# Fitting an antibody to a flavin reductase

The surface this antibody Fv covers, on a flavin reductase from Micromonosporaceae, is mostly loop. A long stretch near the target's N-terminus presents leucines, alanines, an arginine and exposed backbone. Beside it, helical segments and their connecting loop add more leucines and a second arginine.

Target sequence: MTSQIHVALRPLWLCRACAAPWPCANARLTLLAEYRDSHVALSIYLAGLLYDAVEDLYRLDPHNAPKPAALHERFLGWAAPRAPRPHPTD

Starting design: VH: EVQLVQSGAEVKKPGASVKVSCKASGYTFTDHTIHWVRQAPGQGLEWIGGILVEFGYAFYRRKFQGRVTMTADTSTSTVYMELSSLRSEDTAVYYCARNSDDSLAFEYWGQGTLVTVSS VL: DVQVTQSPSSLSASVGDRVTITCRSSESVLDEDGYTTLSWYLHKPGKAPQLLIYEISNRASGVPDRFSGSGSGTDFTLTISSLQPEDFATYYCQQGDVLLYTFGQGTKVEIK

Predicted structure:
Amino acid sequence: MTSQIHVALRPLWLCRACAAPWPCANARLTLLAEYRDSHVALSIYLAGLLYDAVEDLYRLDPHNAPKPAALHERFLGWAAPRAPRPHPTD
Amino acid sequence: EVQLVQSGAEVKKPGASVKVSCKASGYTFTDHTIHWVRQAPGQGLEWIGGILVEFGYAFYRRKFQGRVTMTADTSTSTVYMELSSLRSEDTAVYYCARNSDDSLAFEYWGQGTLVTVSS
Amino acid sequence: DVQVTQSPSSLSASVGDRVTITCRSSESVLDEDGYTTLSWYLHKPGKAPQLLIYEISNRASGVPDRFSGSGSGTDFTLTISSLQPEDFATYYCQQGDVLLYTFGQGTKVEIK
Repeated sequence: MTSQIHVALRPLWLCRACAAPWPCANARLTLLAEYRDSHVALSIYLAGLLYDAVEDLYRLDPHNAPKPAALHERFLGWAAPRAPRPHPTD
Repeated sequence: EVQLVQSGAEVKKPGASVKVSCKASGYTFTDHTIHWVRQAPGQGLEWIGGILVEFGYAFYRRKFQGRVTMTADTSTSTVYMELSSLRSEDTAVYYCARNSDDSLAFEYWGQGTLVTVSS
Repeated sequence: DVQVTQSPSSLSASVGDRVTITCRSSESVLDEDGYTTLSWYLHKPGKAPQLLIYEISNRASGVPDRFSGSGSGTDFTLTISSLQPEDFATYYCQQGDVLLYTFGQGTKVEIK
């Protein structure tokens, strides 16, 4: 009884398990757990995928593809280490 | 909560087009794909296609290719489905639907829009 | 295209009966790629469809535990262990892959 793994379907970059734009919520949680000890390594990995996604989506529809800044937010905006909870020294 | 609210019923003549809207709320619109499903009188549910709303990329069941266009407006969180060259067999209730957060299943549905095609 | 066929097309049953509906896909739905799946929906006239079961056997939120799903390969079942008055409806299975979804033709469950 195993949930399907949330991986991207190229070139559309939709999650094969839930049809959301990848990385979907489940994929993000899985990646955060896998990289819990190195957020830098996660960011490097996602930056490589972002490069691939920009190329794929631009090739599919160069006039309507999401802007690079929007794709940057999609792939990397959630992966930055959060500041400690609002009261880190408390 | 997630809500999908559709436009009202339409009556059309054969050969015309219809455009149905689906306004989403309660979630980040660009984080999900929206689908369209219809049910003709006395028939079962039929998937028409879906749209990746982030950049408006649509994918359709082959039967509908050439007659259906799906678009999205991220500024209003609204998806549109336009069906052209209408025939009497296109008379149906049309639903928009969204996948669940973690599966391919359609967990959230609009209320449905009746489209009637009659002479 | 994948064909999905339900059996029976309709049935009559009484409150309290155990009801079994089957769904057969023309192609294997499952698990060689890990991404095709099968879901079950309830549909009443004038209402939107309601998700009952996703990924073959998982109940959706708020769905009573009298509903269960099972199956593998090309053959799947929805079971209602003790039919309730609110369960008289049409039931649909749905085979899905991310870019292509196919519903069965439906099974109407009517009061005997």

All structures and effects on binding here are computed, so treat them as plausible guesses rather than measurements. Antibody residues are labelled heavy or light and numbered sequentially along each chain. Each design is built from, and compared with, the baseline: the best design so far.

## Design 1

What does heavy T33Y do in CDR-H1?

Result: It brings a large predicted loss. The threonine hydrogen-bonds to the backbone of target A19, whereas the mutant cannot be placed reliably on the target. Tyrosine is probably too bulky for a site so near the target's main chain.

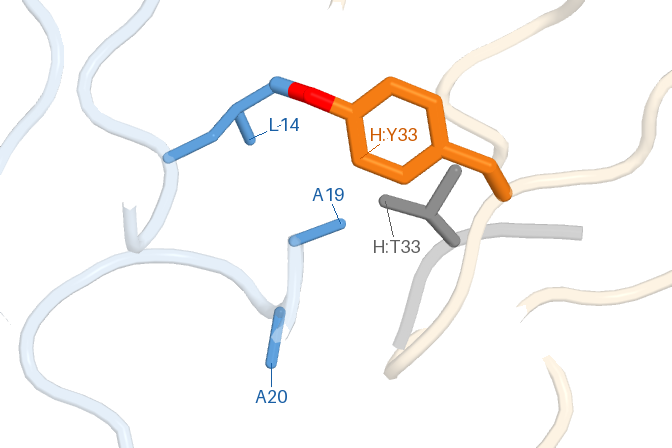
Heavy T33Y near target L14, A19 and A20, with the old side chain gray, the new one orange and target residues blue. These views use one predicted model apiece and draw its polar contacts as dashes; the discussion ignores those that don't recur across predictions.

## Design 2

How does light Y35R fare in CDR-L1?

Result: The predicted loss is large. The tyrosine lies against target V7 and R16, and with arginine no convincing complex forms. Removing the ring and putting a positive charge beside target R16 may both hurt.

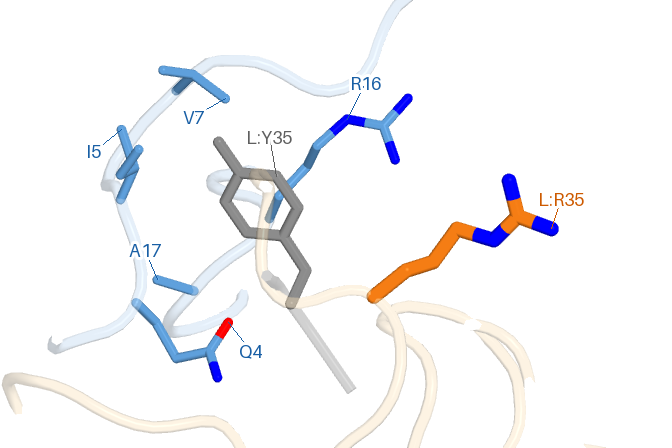
Light Y35R beside target Q4, V7 and R16.

## Design 3

What follows from heavy S100N + light Y35I?

Result: The pair gives a predicted loss. Light I35 still meets target R16 but loses target V7, while heavy position 100, in CDR-H3, only grazes target C18 either way. Isoleucine's shorter reach is a plausible cause, despite new contacts elsewhere, but neither mutation is isolated.

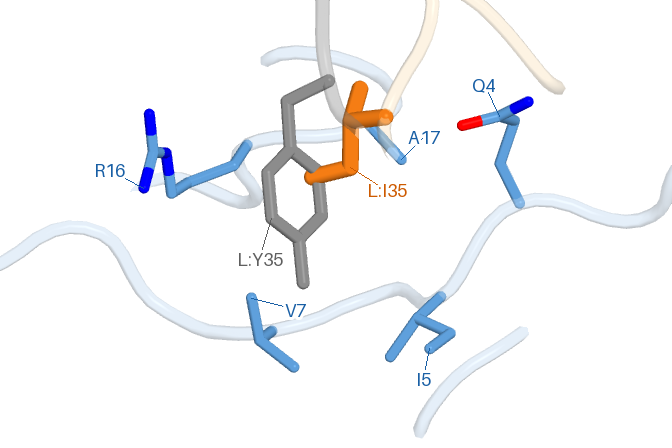
Light Y35I with target V7, R16 and A17.

## Design 4

What is the effect of heavy S103F + heavy L104K + light T36H?

Result: A large predicted loss follows, with no dependable binding geometry. In the baseline, heavy L104 of CDR-H3 rests on target A17, C18 and A19 and pairs backbone to backbone with A17. The other two positions hardly reach the target. Lysine likely suits this nonpolar patch poorly, though either new ring could also interfere.

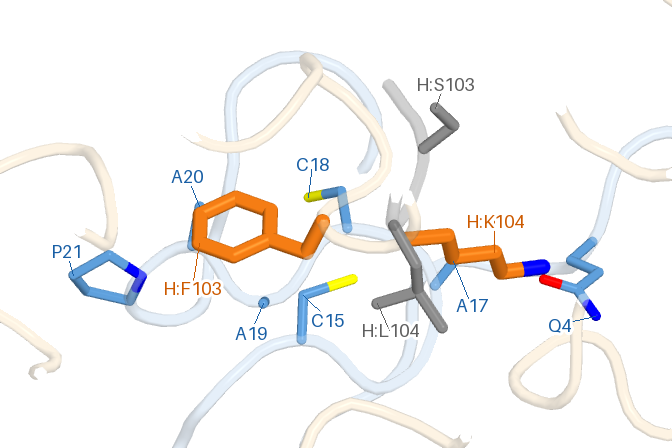
Heavy L104K + heavy S103F, overlaid on the baseline pose near target A17, C18 and A19.

## Design 5

How does heavy E54Q + heavy D102A compare with the baseline?

Result: It shows a predicted loss. In CDR-H2, glutamine replaces a salt bridge to target R74 with a neutral hydrogen bond, and trades packing on target P66 for P21. Heavy position 102 stays peripheral. The missing charge pair may matter here, but the two effects cannot be separated.

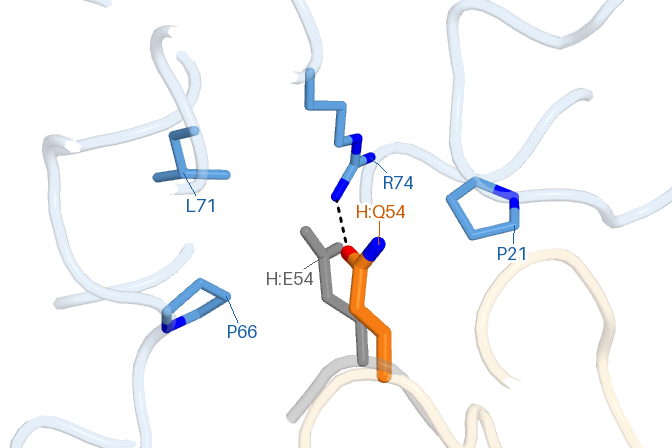
Heavy E54Q among target P21, P66 and R74.

## Design 6

What happens with light L99W in CDR-L3?

Result: This mutation causes a large predicted loss. Leucine nestles against target L9 and L12, but the tryptophan variant has no trustworthy placement. Both side chains are hydrophobic, so size or shape is the likely problem.

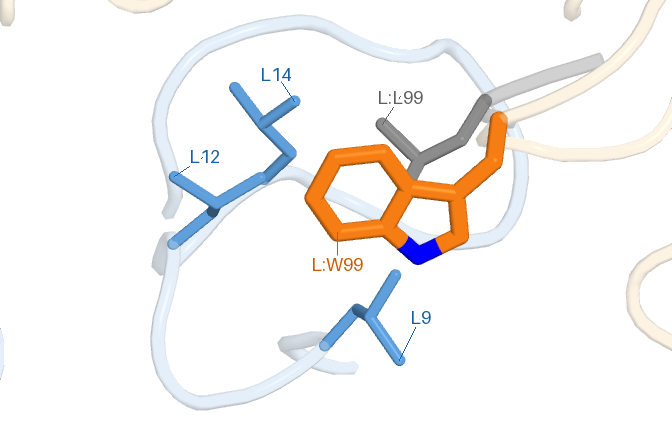
Light L99W, laid onto the baseline pose beside target L9, L12 and L14.

## Design 7

Where does heavy H32Y + heavy Y57I leave the design?

Result: At a large predicted loss, with its position on the target uncertain. Heavy Y57 in CDR-H2 originally covers target L12 and L60, while heavy H32 merely brushes target P21. Beta-branched isoleucine may fit the leucines badly, or the added tyrosine may disturb CDR-H1.

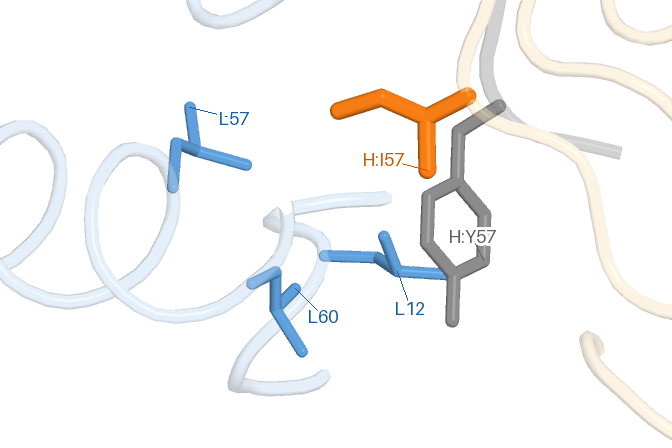
Heavy Y57I facing target L12, L57 and L60.

## Design 8

What comes of heavy S103L + light D33Q?

Result: The outcome is a large predicted loss, and no reliable complex emerges. The old contacts explain little: heavy S103 skims target A17 and C18, and light D33 skims target R16. Crowding in CDR-H3 or removal of a negative charge near that arginine could be responsible.

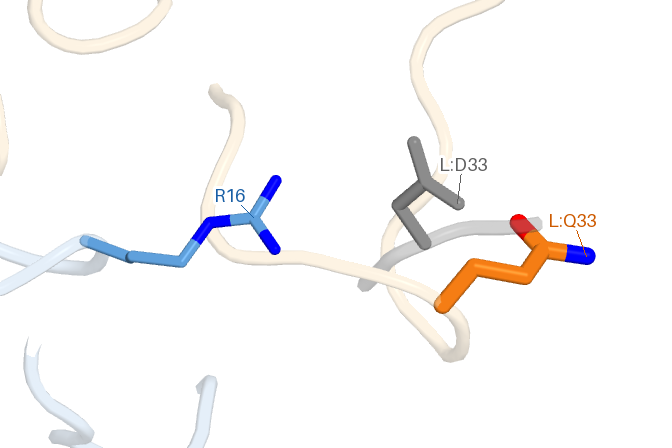
Light D33Q, superimposed on the baseline pose near target R16.

## Design 9

How does heavy D31I + light G34S + light T36L perform?

Result: Together they produce a predicted loss. The backbone hydrogen bond to target Q4 moves from light position 34 to 36, and heavy I31 makes only glancing contacts. Heavy T33 and L104 lose their bonds to the backbone of target A19 and A17, although heavy N99 gains one to target C18. The antibody seems to sit less well on the loop, with no single mutation clearly responsible.

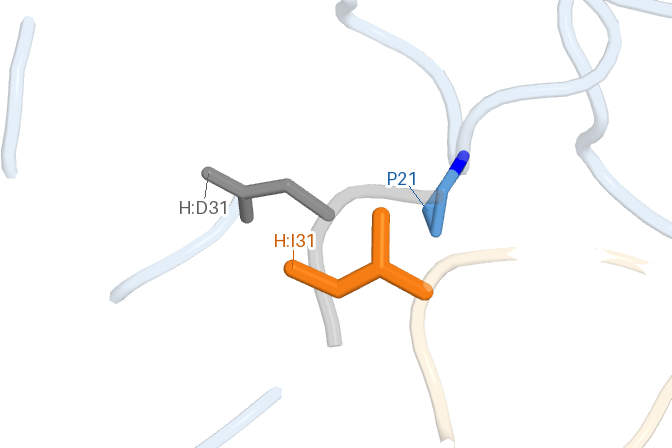
Heavy D31I next to target P21.

## Design 10

What does light Y35F do alone?

Result: Predicted binding is essentially unchanged, and the baseline keeps tyrosine. Phenylalanine covers target V7 and R16 just as tyrosine does. Alongside the arginine and isoleucine variants, this suggests that the ring matters more than its hydroxyl.

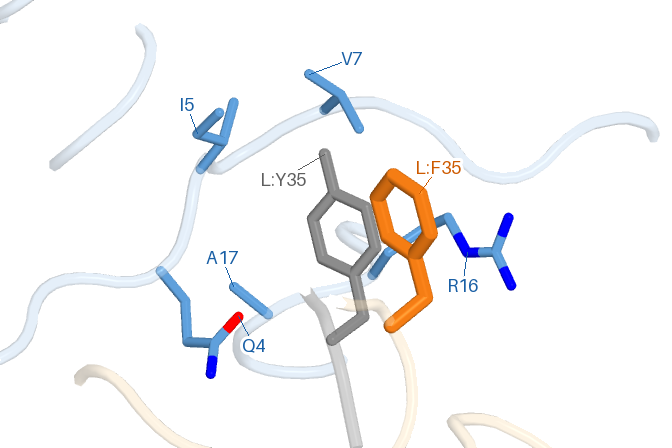
Light Y35F alongside target V7 and R16.

## Design 11

What is the outcome of heavy F55W in CDR-H2?

Result: It earns a predicted gain and becomes the baseline. Tryptophan keeps phenylalanine's contacts with target L57, N64, A65 and P66 and extends to D61. The larger ring probably fills this junction of helix and loop more completely. Across the interface, light Y35 adds packing against target Q4 and A17, and light E55 also reaches target Q4.

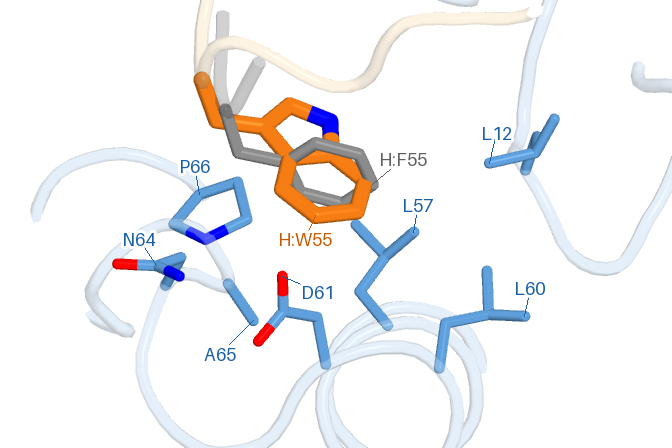
Heavy F55W among target L57, D61, N64, A65 and P66.

## Design 12

What happens when heavy L52I + heavy E54M is added?

Result: There is a predicted gain, and both mutations carry forward. Isoleucine preserves contact with target L14 and P21. Methionine lies against target P21 and R74, and heavy D31 takes over the salt bridge to that arginine, which may explain why losing glutamate is tolerated here.

Heavy W55 also shifts, leaving target D61, N64 and A65 to meet target W13 and hydrogen-bond to the backbone of target L12. Neither mutation can be credited alone.

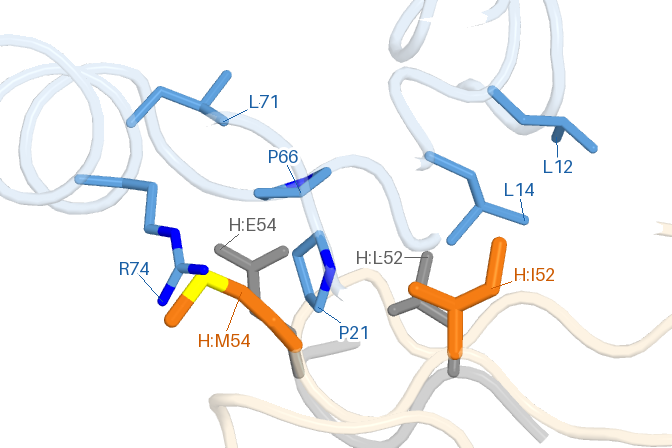
Heavy L52I + heavy E54M with target L14, P21 and R74.

## Design 13

How does heavy W55F + light L30D + light Y35F turn out?

Result: The combination is a predicted loss. Heavy F55 lacks tryptophan's hydrogen bond to the backbone of target L12, and light F35 lacks tyrosine's to target I5. The salt bridge from heavy D31 also disappears, while light position 30 makes no lasting contact either way. Designs 10 and 11 point to removal of the tryptophan as the likeliest cause.

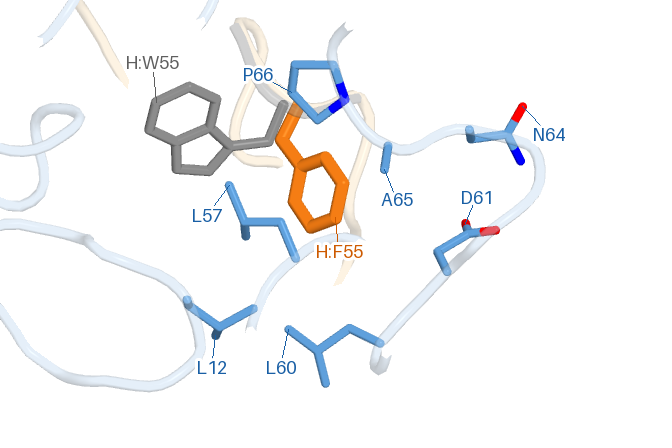
Heavy W55F near target L12, L57, L60 and P66.

## Design 14

What does light Y101V change in CDR-L3?

Result: It leads to a predicted loss. Tyrosine only just reaches target A19, valine makes no persistent contact, and the light chain's hydrogen bonds to target Q4 rearrange. These contacts do not readily explain the outcome; the ring may support neighbouring antibody loops.

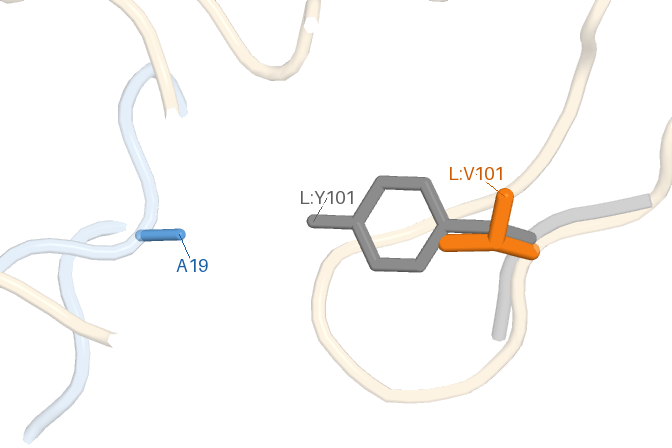
Light Y101V close to target A19.

## Design 15

How does heavy T33V + light Y35F measure up?

Result: Neither a predicted gain nor a loss emerges, so the baseline stands. Valine gives up the hydrogen bond to target A19 but packs against target L14. Light F35 keeps target R16 while losing Q4, I5 and A17, and light V98 picks up target L9. New packing may offset the lost contacts. Given design 1, small size seems more important at heavy position 33 than a hydroxyl.

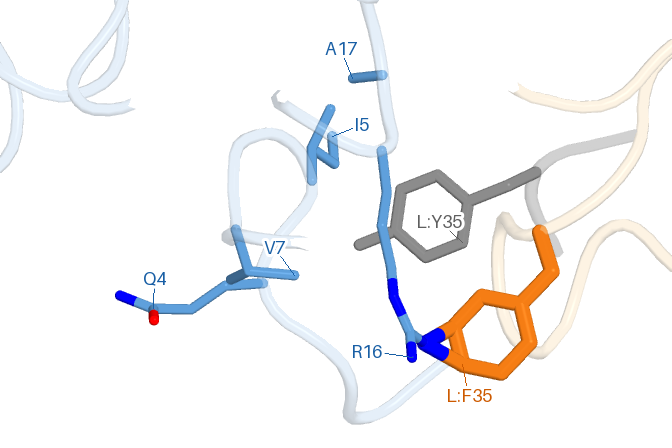
Light Y35F with target Q4, I5, R16 and A17.

## Design 16

What results from heavy I34M + heavy V53P + heavy M54E?

Result: The three deliver a predicted gain and enter the baseline. The restored glutamate reclaims the salt bridge to target R74 from heavy D31. Heavy W55 loses its backbone hydrogen bond and its contact with target W13, but now packs against target L12, N64 and A65.

Heavy positions 34 and 53 have no sustained target contact before or after. Proline may stiffen CDR-H2 and methionine may adjust packing beneath CDR-H1, but their contributions cannot be separated from glutamate's.

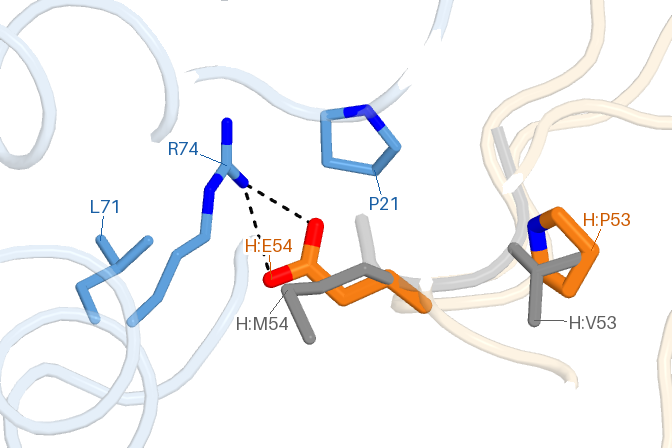
Heavy M54E + heavy V53P near target P21, L71 and R74.

## Design 17

What difference does heavy Y57L make?

Result: The prediction stays about level, and tyrosine is retained. The new leucine keeps target L12 and adds target L60. Heavy T30 and D31 gain polar contacts with target R74, while heavy W55 loses target L12, N64 and A65. These shifts may cancel, and a ring appears unnecessary at heavy position 57.

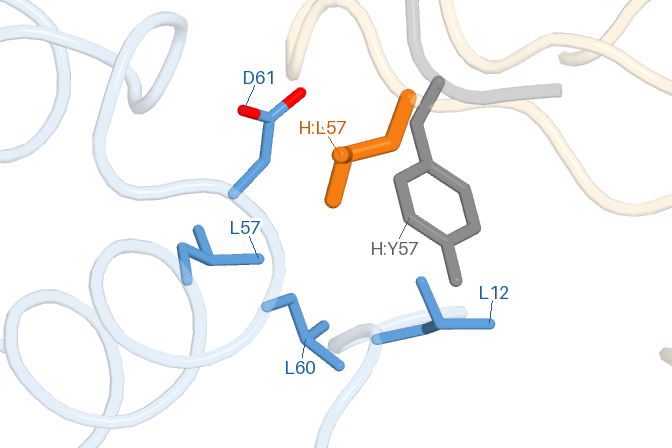
Heavy Y57L beside target L12, L57 and L60.

## Design 18

How does heavy S100G + light L30D + light E32D fare?

Result: Predicted binding holds steady, and the mutations are not kept. Light D32 forms a salt bridge and a backbone hydrogen bond with target R16, where glutamate had no stable contact, but light V98 loses its packing on that arginine. The other two sites remain marginal or out of contact. The cost of shedding water may offset the new polar bonds.

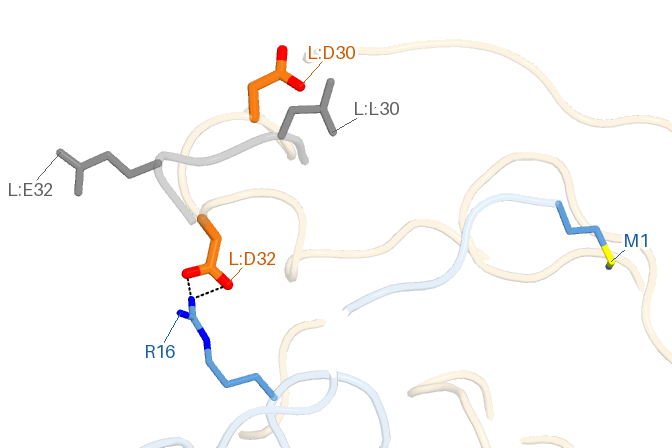
Light E32D + light L30D with target M1 and R16.

## The best design and what the target favors

Design 16 is the best overall, with a large predicted gain over the start. It carries heavy I34M + heavy L52I + heavy V53P + heavy F55W and an unchanged light chain.

Final design: VH: EVQLVQSGAEVKKPGASVKVSCKASGYTFTDHTMHWVRQAPGQGLEWIGGIIPEWGYAFYRRKFQGRVTMTADTSTSTVYMELSSLRSEDTAVYYCARNSDDSLAFEYWGQGTLVTVSS VL: DVQVTQSPSSLSASVGDRVTITCRSSESVLDEDGYTTLSWYLHKPGKAPQLLIYEISNRASGVPDRFSGSGSGTDFTLTISSLQPEDFATYYCQQGDVLLYTFGQGTKVEIK

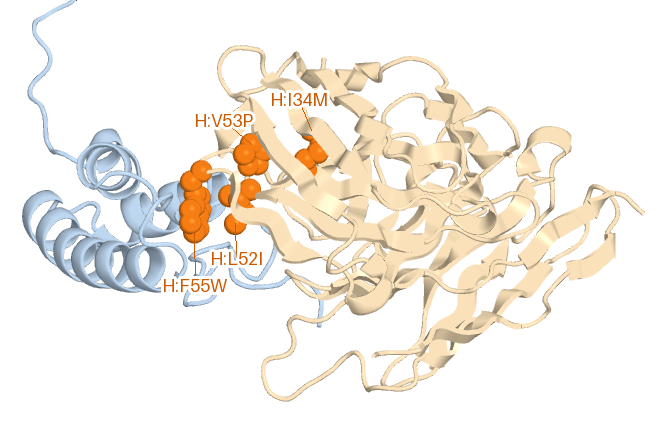
The whole final complex, with the target pale blue, the binder pale orange and side chains that differ from the start as orange spheres.

On the helical side, the predictions favor tryptophan at heavy position 55, against target L57, L60 and P66. They also favor an aliphatic residue at heavy 52, tyrosine or leucine at heavy 57, and an acidic partner for target R74, supplied by heavy E54 or D31. Heavy M34 and P53 are supported only as part of a combination.

Along the N-terminal loop, they favor a small threonine or valine at heavy 33, leucines at heavy 104 and light 99, and aromatic rings at light 35 and 101. Light V98 adds nonpolar packing, light G34 bonds to target Q4 through its backbone, and light D33 pairs with target R16.

The predictions argue against large rings at heavy 33 or light 99 and against arginine at light 35. Less certainly, because these come with other mutations, they also discourage bulk at heavy 103, lysine at heavy 104 and isoleucine at heavy 57.